Our target is a DUF2799 domain-containing protein from a Betaproteobacteria bacterium, and the sequence we use may be just one domain of it.

Target sequence: MTYYLHRAVAIALCALAAGCASMSENQCRATNWYNQGENDGLLGLQARIDQYAYQCAKYQIQPAEKDYLAGWAYGYSEHNTRVSGSKM

The binder is a nanobody of 125 residues, numbered straight along the chain rather than by an antibody convention.

Starting sequence: QVQLQESGGGLVQAGGSLRLSCAASGGTFRLHAMGWFRQAPGKEREFVAASIFGVDITYYADSVRGRFTISRDNAKNTVYLEMNSLKPEDTAVYYCAAARRPPLEAEIPTGWDFWGQGTQVTVSS

The two are predicted to dock like this:
Amino acid sequence: MTYYLHRAVAIALCALAAGCASMSENQCRATNWYNQGENDGLLGLQARIDQYAYQCAKYQIQPAEKDYLAGWAYGYSEHNTRVSGSKM
Amino acid sequence: QVQLQESGGGLVQAGGSLRLSCAASGGTFRLHAMGWFRQAPGKEREFVAASIFGVDITYYADSVRGRFTISRDNAKNTVYLEMNSLKPEDTAVYYCAAARRPPLEAEIPTGWDFWGQGTQVTVSS
């Protein structure tokens, strides 16, 4: 069935592309998770903490999830203000 | 200028319940963290609870976990503290606090920009 092959190819291509590359151990250890969340939120991305937790688990490093989500909420709110002109 | 106004304090018997409110006004930006502190006579001000805007994150001091619940009404810029199973050691002035940027978890004790004047809660034995 072509469905399974397309899913396998899409996963493999994503893993090979620089934009989908796994984080290194040094990146997992050195990342400021509040700032990472804020940056993801400013770009209007959905929160990606589960992806980061999965990637860093192989090094036995747990991202600071609450700090990430707090930063993300701040950044996402700022993103929405910039695109809509919404105010407090 | 951001102003925080607490209400709902009073005298209550041990085992009773009380609900505090804190309304924010006067700002031009979102308050991404709102929370509660308390100070008993002769003691340092201590953290009680906090809520983060835009995500389902709350923080509680161990001494109140399971008895107190923090919630927000974002349309009213208001945070609430539902206090159940009250004990005499909960007697204190309760202060509302807010921050524009949510503090890091490790900064919860010190990362607050704005403070209310406080409301007295007295729990009699």

The site is mostly helical. One stretch of the target supplies Tyr34 and Glu38, and another runs from Lys66 and Asp67 through Leu69, Ala70, Trp72, Ala73 and Tyr74 to Ser77. Every structure here is predicted by computer, and so is every conclusion about binding.

At the outset, the nanobody's CDR1 places His32 against the target's Tyr74 and Ser77. From CDR2, Ile52, Val55, Ile57 and Tyr59 cover the helix between Lys66 and Ala73. In CDR3, Arg101 forms a salt bridge with Glu38, Pro102 and Leu104 lie against Tyr34, and Glu105 sits by Asp67. Changes are always to the nanobody, and each variant is compared with the parent sequence, the best design so far.

We begin with Phe29 to Val, His32 to Tyr, Gly54 to His and Leu104 to Ile, and the result is a poorer predicted binder. Tyr32 keeps the histidine's contacts and adds a hydrogen bond to the target's Glu78, which also gains a salt bridge from the binder's Arg30. Position 29 stays off the target, and His54 only grazes it. Meanwhile Ile104 loses contact with Asp67, and the binder's Val55 with Leu69. The new polar bonds may not make up for the lost packing.

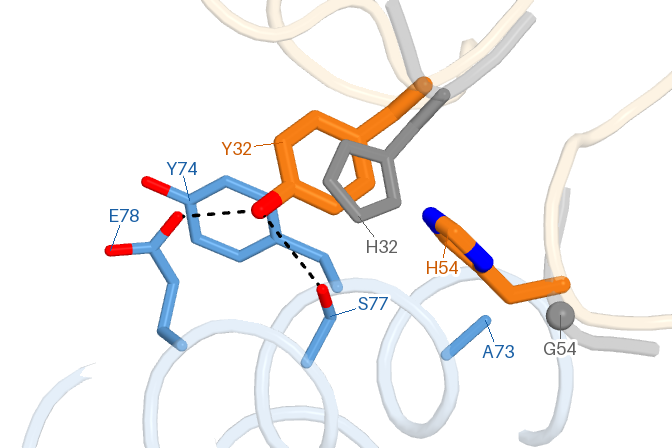
His32 to Tyr and Gly54 to His beside the target's Ala73, Tyr74, Ser77 and Glu78, with old side chains gray, new ones orange and target residues blue. In every panel, a dashed line is a polar contact in that particular model; the text goes by what most predictions agree on, which may be fewer bonds.

With Phe29 to Val, Gly54 to Phe, Glu105 to Ser and Gly111 to Thr, computed binding goes down. None of the new residues holds a steady contact. Glu105 had a backbone hydrogen bond to the target's Asp67, and serine removes that bond along with the clash of negative charges. The binder's Val55, Pro102 and Leu104 also lose packing, which suggests a generally looser fit.

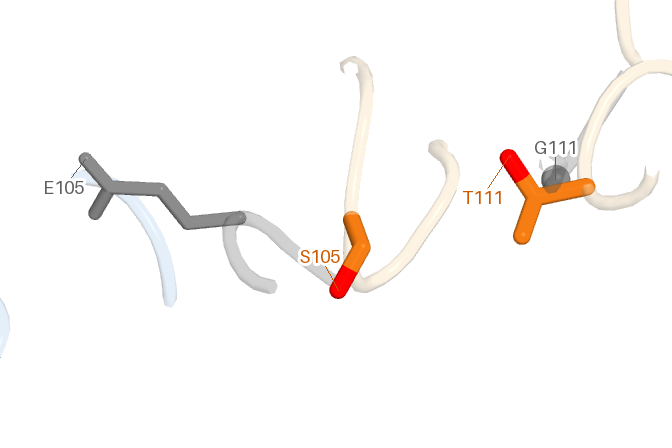
Glu105 to Ser and Gly111 to Thr, with the old binder laid onto the new pose and no target residue near enough to draw.

Next come Leu31 to Val, Thr58 to Ser, Arg101 to Asn and Pro102 to Ile, and the modelled interface deteriorates sharply. The nanobody can no longer be placed reliably, so we have only the old contacts to reason from. Positions 31 and 58 contributed little. But asparagine cannot replace Arg101's salt bridge to Glu38, and Pro102 sat among the target's Tyr34, Ala70 and Tyr74, its backbone hydrogen-bonded to Tyr34. Those CDR3 changes are the likelier causes.

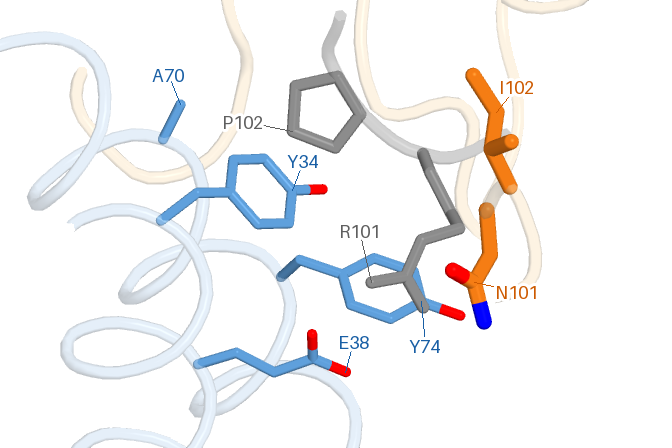
Pro102 to Ile and Arg101 to Asn, laid onto the parent's pose near the target's Tyr34, Glu38, Ala70 and Tyr74.

Tyr59 to Trp, on its own, is predicted to weaken binding. Both rings rest against the target's Lys66, but the binder's Val55 now loses Leu69 and its Pro102 loses packing against Tyr34. Perhaps, in this setting, the larger ring nudges the other contacts out of place.

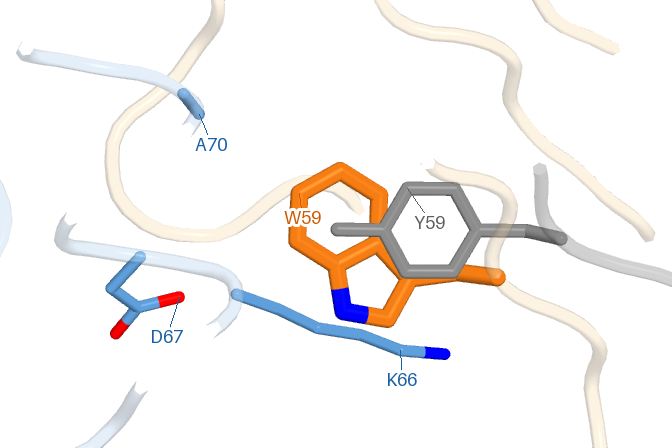
Tyr59 to Trp, with the target's Lys66, Asp67 and Ala70.

Combining Phe29 to Met, Val55 to Ile, Ile57 to Phe and Tyr59 to His gives a much poorer predicted binder, with no dependable pose. In the parent sequence, Val55 fits against the target's Leu69, Trp72 and Ala73, Ile57 against Lys66 and Leu69, and Tyr59 against Lys66. The replacements at 55 and 57 are still hydrophobic but bulkier, so shape may matter here as well as chemistry.

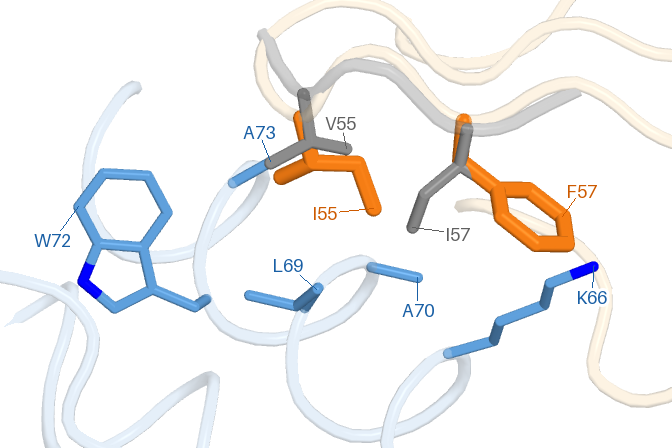
Val55 to Ile and Ile57 to Phe, laid onto the parent's pose by the target's Lys66, Leu69, Ala70, Trp72 and Ala73.

Now take Phe29 to Ile, His32 to Leu, Arg101 to Tyr and Glu105 to Gln. Computed binding falls steeply, and the placement is uncertain. Leucine cannot make His32's side-chain hydrogen bond to Ser77, glutamine removes the charge beside Asp67, and tyrosine offers Glu38 no positive partner. The lost salt bridge is a plausible cause, although this variant cannot separate them.

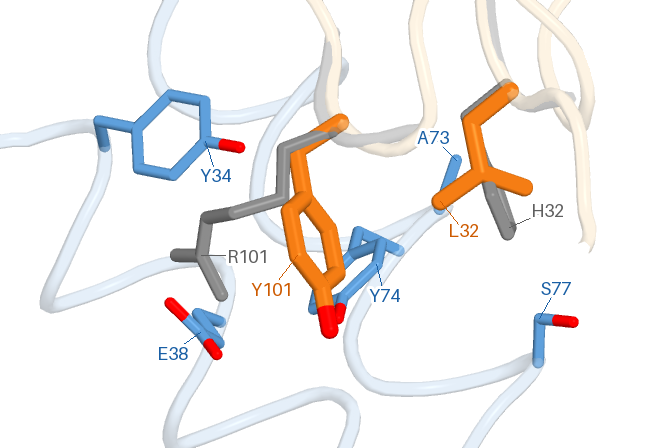
Arg101 to Tyr and His32 to Leu, laid onto the parent's pose with the target's Tyr34, Glu38, Ala73, Tyr74 and Ser77.

Phe29 to Met, Leu31 to Arg, Val55 to Glu and Thr58 to Asp are together expected to hurt badly. No trustworthy pose emerges. Of these positions, only 55 was firmly on the target, and a glutamate there would bring a charge onto the nonpolar patch of Leu69, Trp72 and Ala73. Stripping water from a charge without giving it a partner is usually costly.

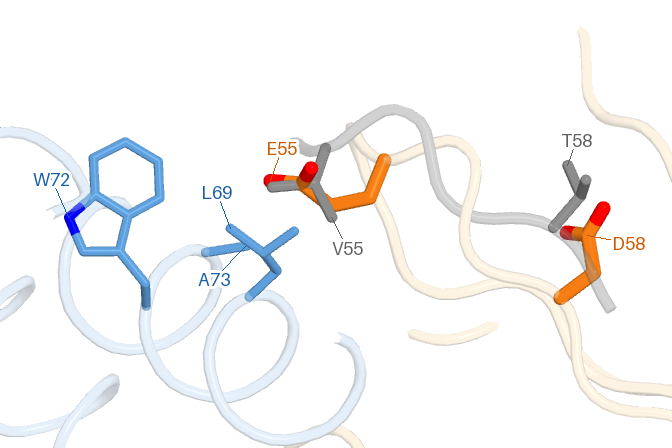
Val55 to Glu and Thr58 to Asp, with the target's Leu69, Trp72 and Ala73.

Arg101 to Lys leaves computed binding about where it was. Lysine keeps the salt bridge with the target's Glu38 and the contact with Tyr74, and also lies against Tyr34. The position seems to need a positive charge on a long, flexible chain, which either residue provides. The parent sequence keeps its arginine.

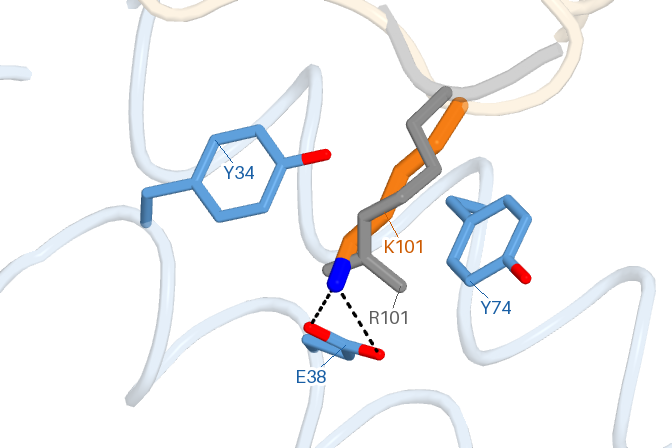
Arg101 to Lys among the target's Tyr34, Glu38 and Tyr74.

Leu104 to Arg is predicted to strengthen binding. Arginine lies against the target's Tyr34 and Asp67, just as leucine did, so the contacts alone do not explain the gain. A positive charge may suit a spot where Asp67 and the binder's Glu105 are close together, although no salt bridge appears. This variant becomes the parent sequence.

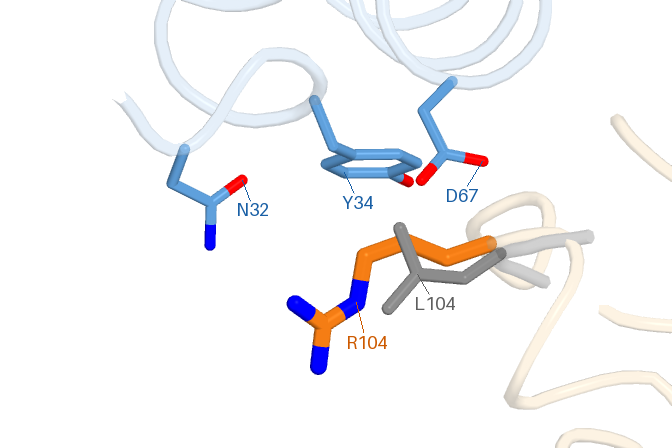
Leu104 to Arg beside the target's Asn32, Tyr34 and Asp67.

With His32 to Leu, Ala106 to Ser, Glu107 to Ser and Gly111 to Ser, the modelled interface is about as good as before. Leu32 still covers the target's Tyr74 and Ser77 without the hydrogen bond, which suggests that bond is dispensable. The serines, like the residues they replace, stay clear of the target, while the binder's Arg104 slips off Asp67. These changes are not kept.

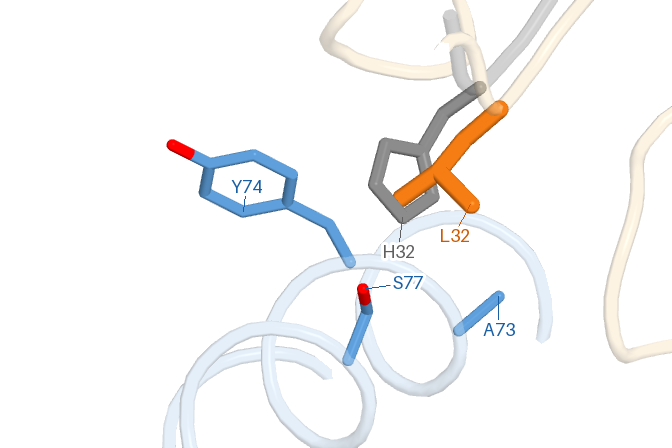
His32 to Leu next to the target's Ala73, Tyr74 and Ser77.

His32 to Leu, Ile52 to Val, Thr58 to Gln and Tyr59 to Trp make a better predicted binder. Leu32 again covers Tyr74 and Ser77. The smaller Val52 leaves the target's Ala70 and only brushes Ala73, while the binder's Ile57 takes up the Ala70 contact. Position 58, formerly marginal, gains a backbone hydrogen bond to Lys66, and Trp59 rests on that same lysine. Arg104 loses Asp67 but keeps Tyr34.

Remember that Trp59 alone was expected to hurt. A resettling of CDR2 may accommodate it here, or the other changes may outweigh its cost. No single change can claim the credit, and all four pass into the parent sequence.

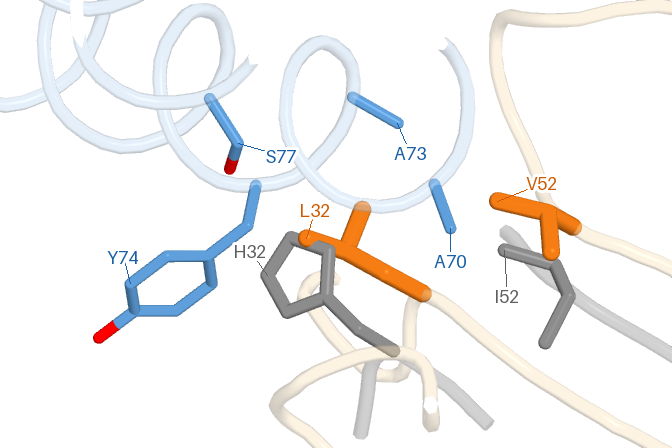
His32 to Leu and Ile52 to Val, with the target's Ala70, Ala73, Tyr74 and Ser77.

After Leu31 to Asn, Ile57 to Asp, Gln58 to Thr and Arg104 to Pro, computed binding drops a long way, and the pose cannot be trusted. Ile57 had been lying across the target's Lys66, Leu69 and Ala70, a largely nonpolar surface ill suited to a short, charged aspartate. Reverting position 58 may forfeit the bond to Lys66, and proline removes Arg104's side chain from Tyr34 while constraining the loop. Any of these could contribute.

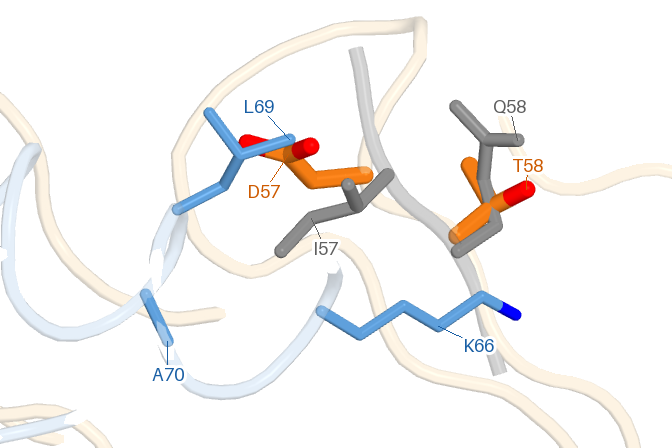
Ile57 to Asp and Gln58 to Thr, laid onto the parent's pose by the target's Lys66, Leu69 and Ala70.

Phe53 to His, Arg100 to Thr, Arg101 to Ser and Glu105 to Val are predicted to weaken binding greatly. The nanobody finds no convincing placement. Phe53 and Arg100 only skimmed the target, whereas Arg101 lay against Tyr34 and Tyr74 and paired with Glu38. Serine is too short and uncharged to do that job, and valine at 105 may also disturb the backbone bond to Asp67.

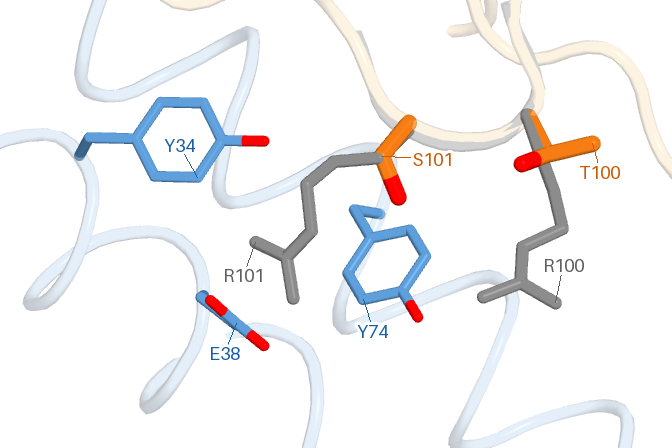
Arg101 to Ser and Arg100 to Thr, laid onto the parent's pose near the target's Tyr34, Glu38 and Tyr74.

Ala106 to Ser makes no real difference to computed binding. Neither residue at this CDR3 position keeps contact with the target, so the added hydroxyl probably just faces water. Alanine stays.

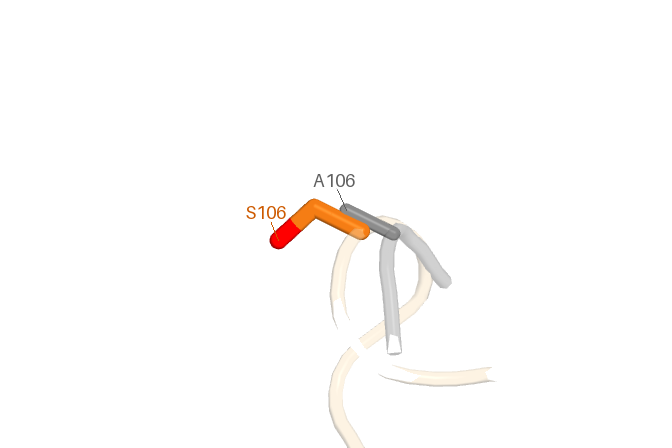
Ala106 to Ser, with no target residue close enough to draw.

Arg100 to Lys is expected neither to help nor to hurt. Both side chains are positive, and both only graze the target's Tyr74, so little changes at the interface. The parent sequence stands.

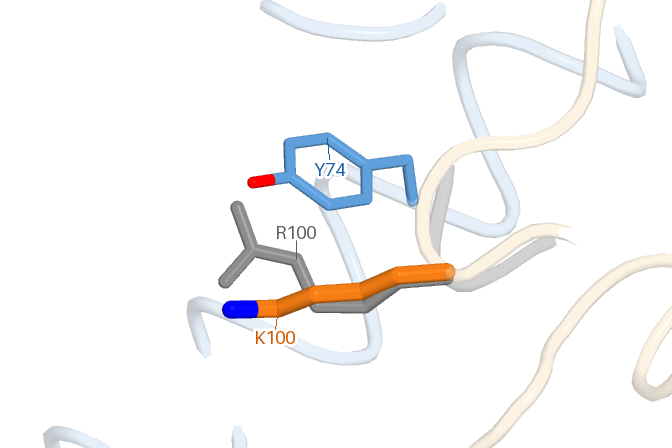
Arg100 to Lys near the target's Tyr74.

With Gly54 to Asn, Ile57 to Asp, Arg100 to Lys and Arg101 to His, the modelled interface deteriorates severely, leaving no reliable pose. Lys100 was harmless alone, and Gly54 had only a glancing contact with Trp72. Suspicion falls mainly on aspartate facing the target's Leu69 and Ala70, and on histidine, shorter than arginine and mostly neutral, facing Glu38.

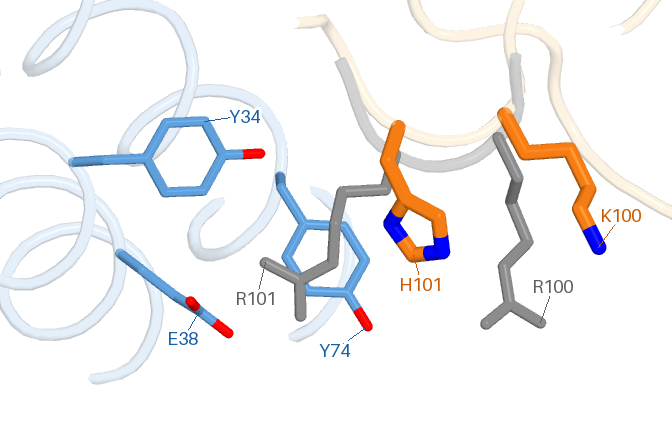
Arg101 to His and Arg100 to Lys, with the target's Tyr34, Glu38 and Tyr74.

For Pro109 to Arg, computed binding is essentially unchanged. Neither residue engages the target, so an added positive charge in this part of CDR3 appears to gain nothing, and the change is not kept.

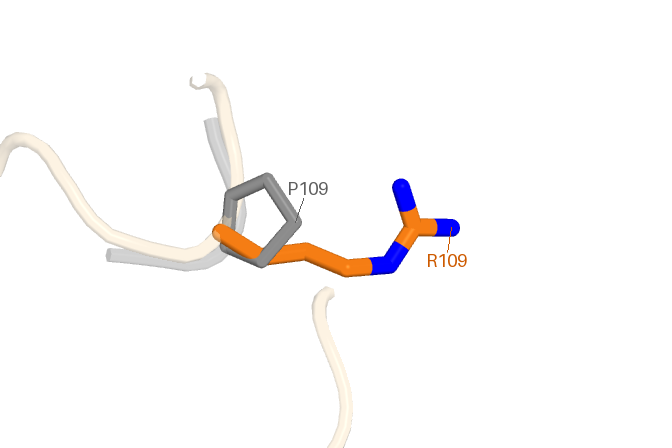
Pro109 to Arg, with no target residue within drawing range.

The best design overall therefore carries His32 to Leu, Ile52 to Val, Thr58 to Gln, Tyr59 to Trp and Leu104 to Arg. It is a far better predicted binder than the starting nanobody, though confidence in its modelled interface is only moderate.

Final sequence: QVQLQESGGGLVQAGGSLRLSCAASGGTFRLLAMGWFRQAPGKEREFVAASVFGVDIQWYADSVRGRFTISRDNAKNTVYLEMNSLKPEDTAVYYCAAARRPPREAEIPTGWDFWGQGTQVTVSS

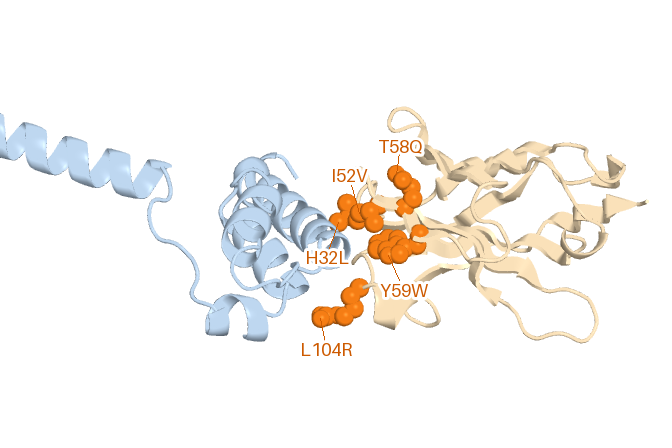
The whole final complex, with the target pale blue, the binder pale orange and the side chains that differ from the start as orange spheres.

So what does this target want? In CDR3, the predictions favor a long, positive side chain at 101, arginine or lysine, lying on the target's tyrosines and reaching Glu38. They favor keeping Pro102 against Ala70 and Tyr74 with its backbone bond to Tyr34, and arginine over leucine at 104. Glu105 keeps its backbone bond to Asp67, and no variant replacing it comes out ahead, despite the like charges.

In CDR2, they favor compact hydrophobic residues, Val55 and Ile57, over the target's Leu69, Ala70, Trp72 and Ala73. Gln58 and Trp59 meet Lys66, but are supported only as a group with Val52 and Leu32. In CDR1, position 32 covers Tyr74 and Ser77, apparently without needing a hydrogen bond. Positions 106 and 109 offer little.

The predictions argue against losing the charge at 101, and against acidic residues or extra bulk at 55 and 57, bearing in mind that each of those warnings comes from variants with several changes at once.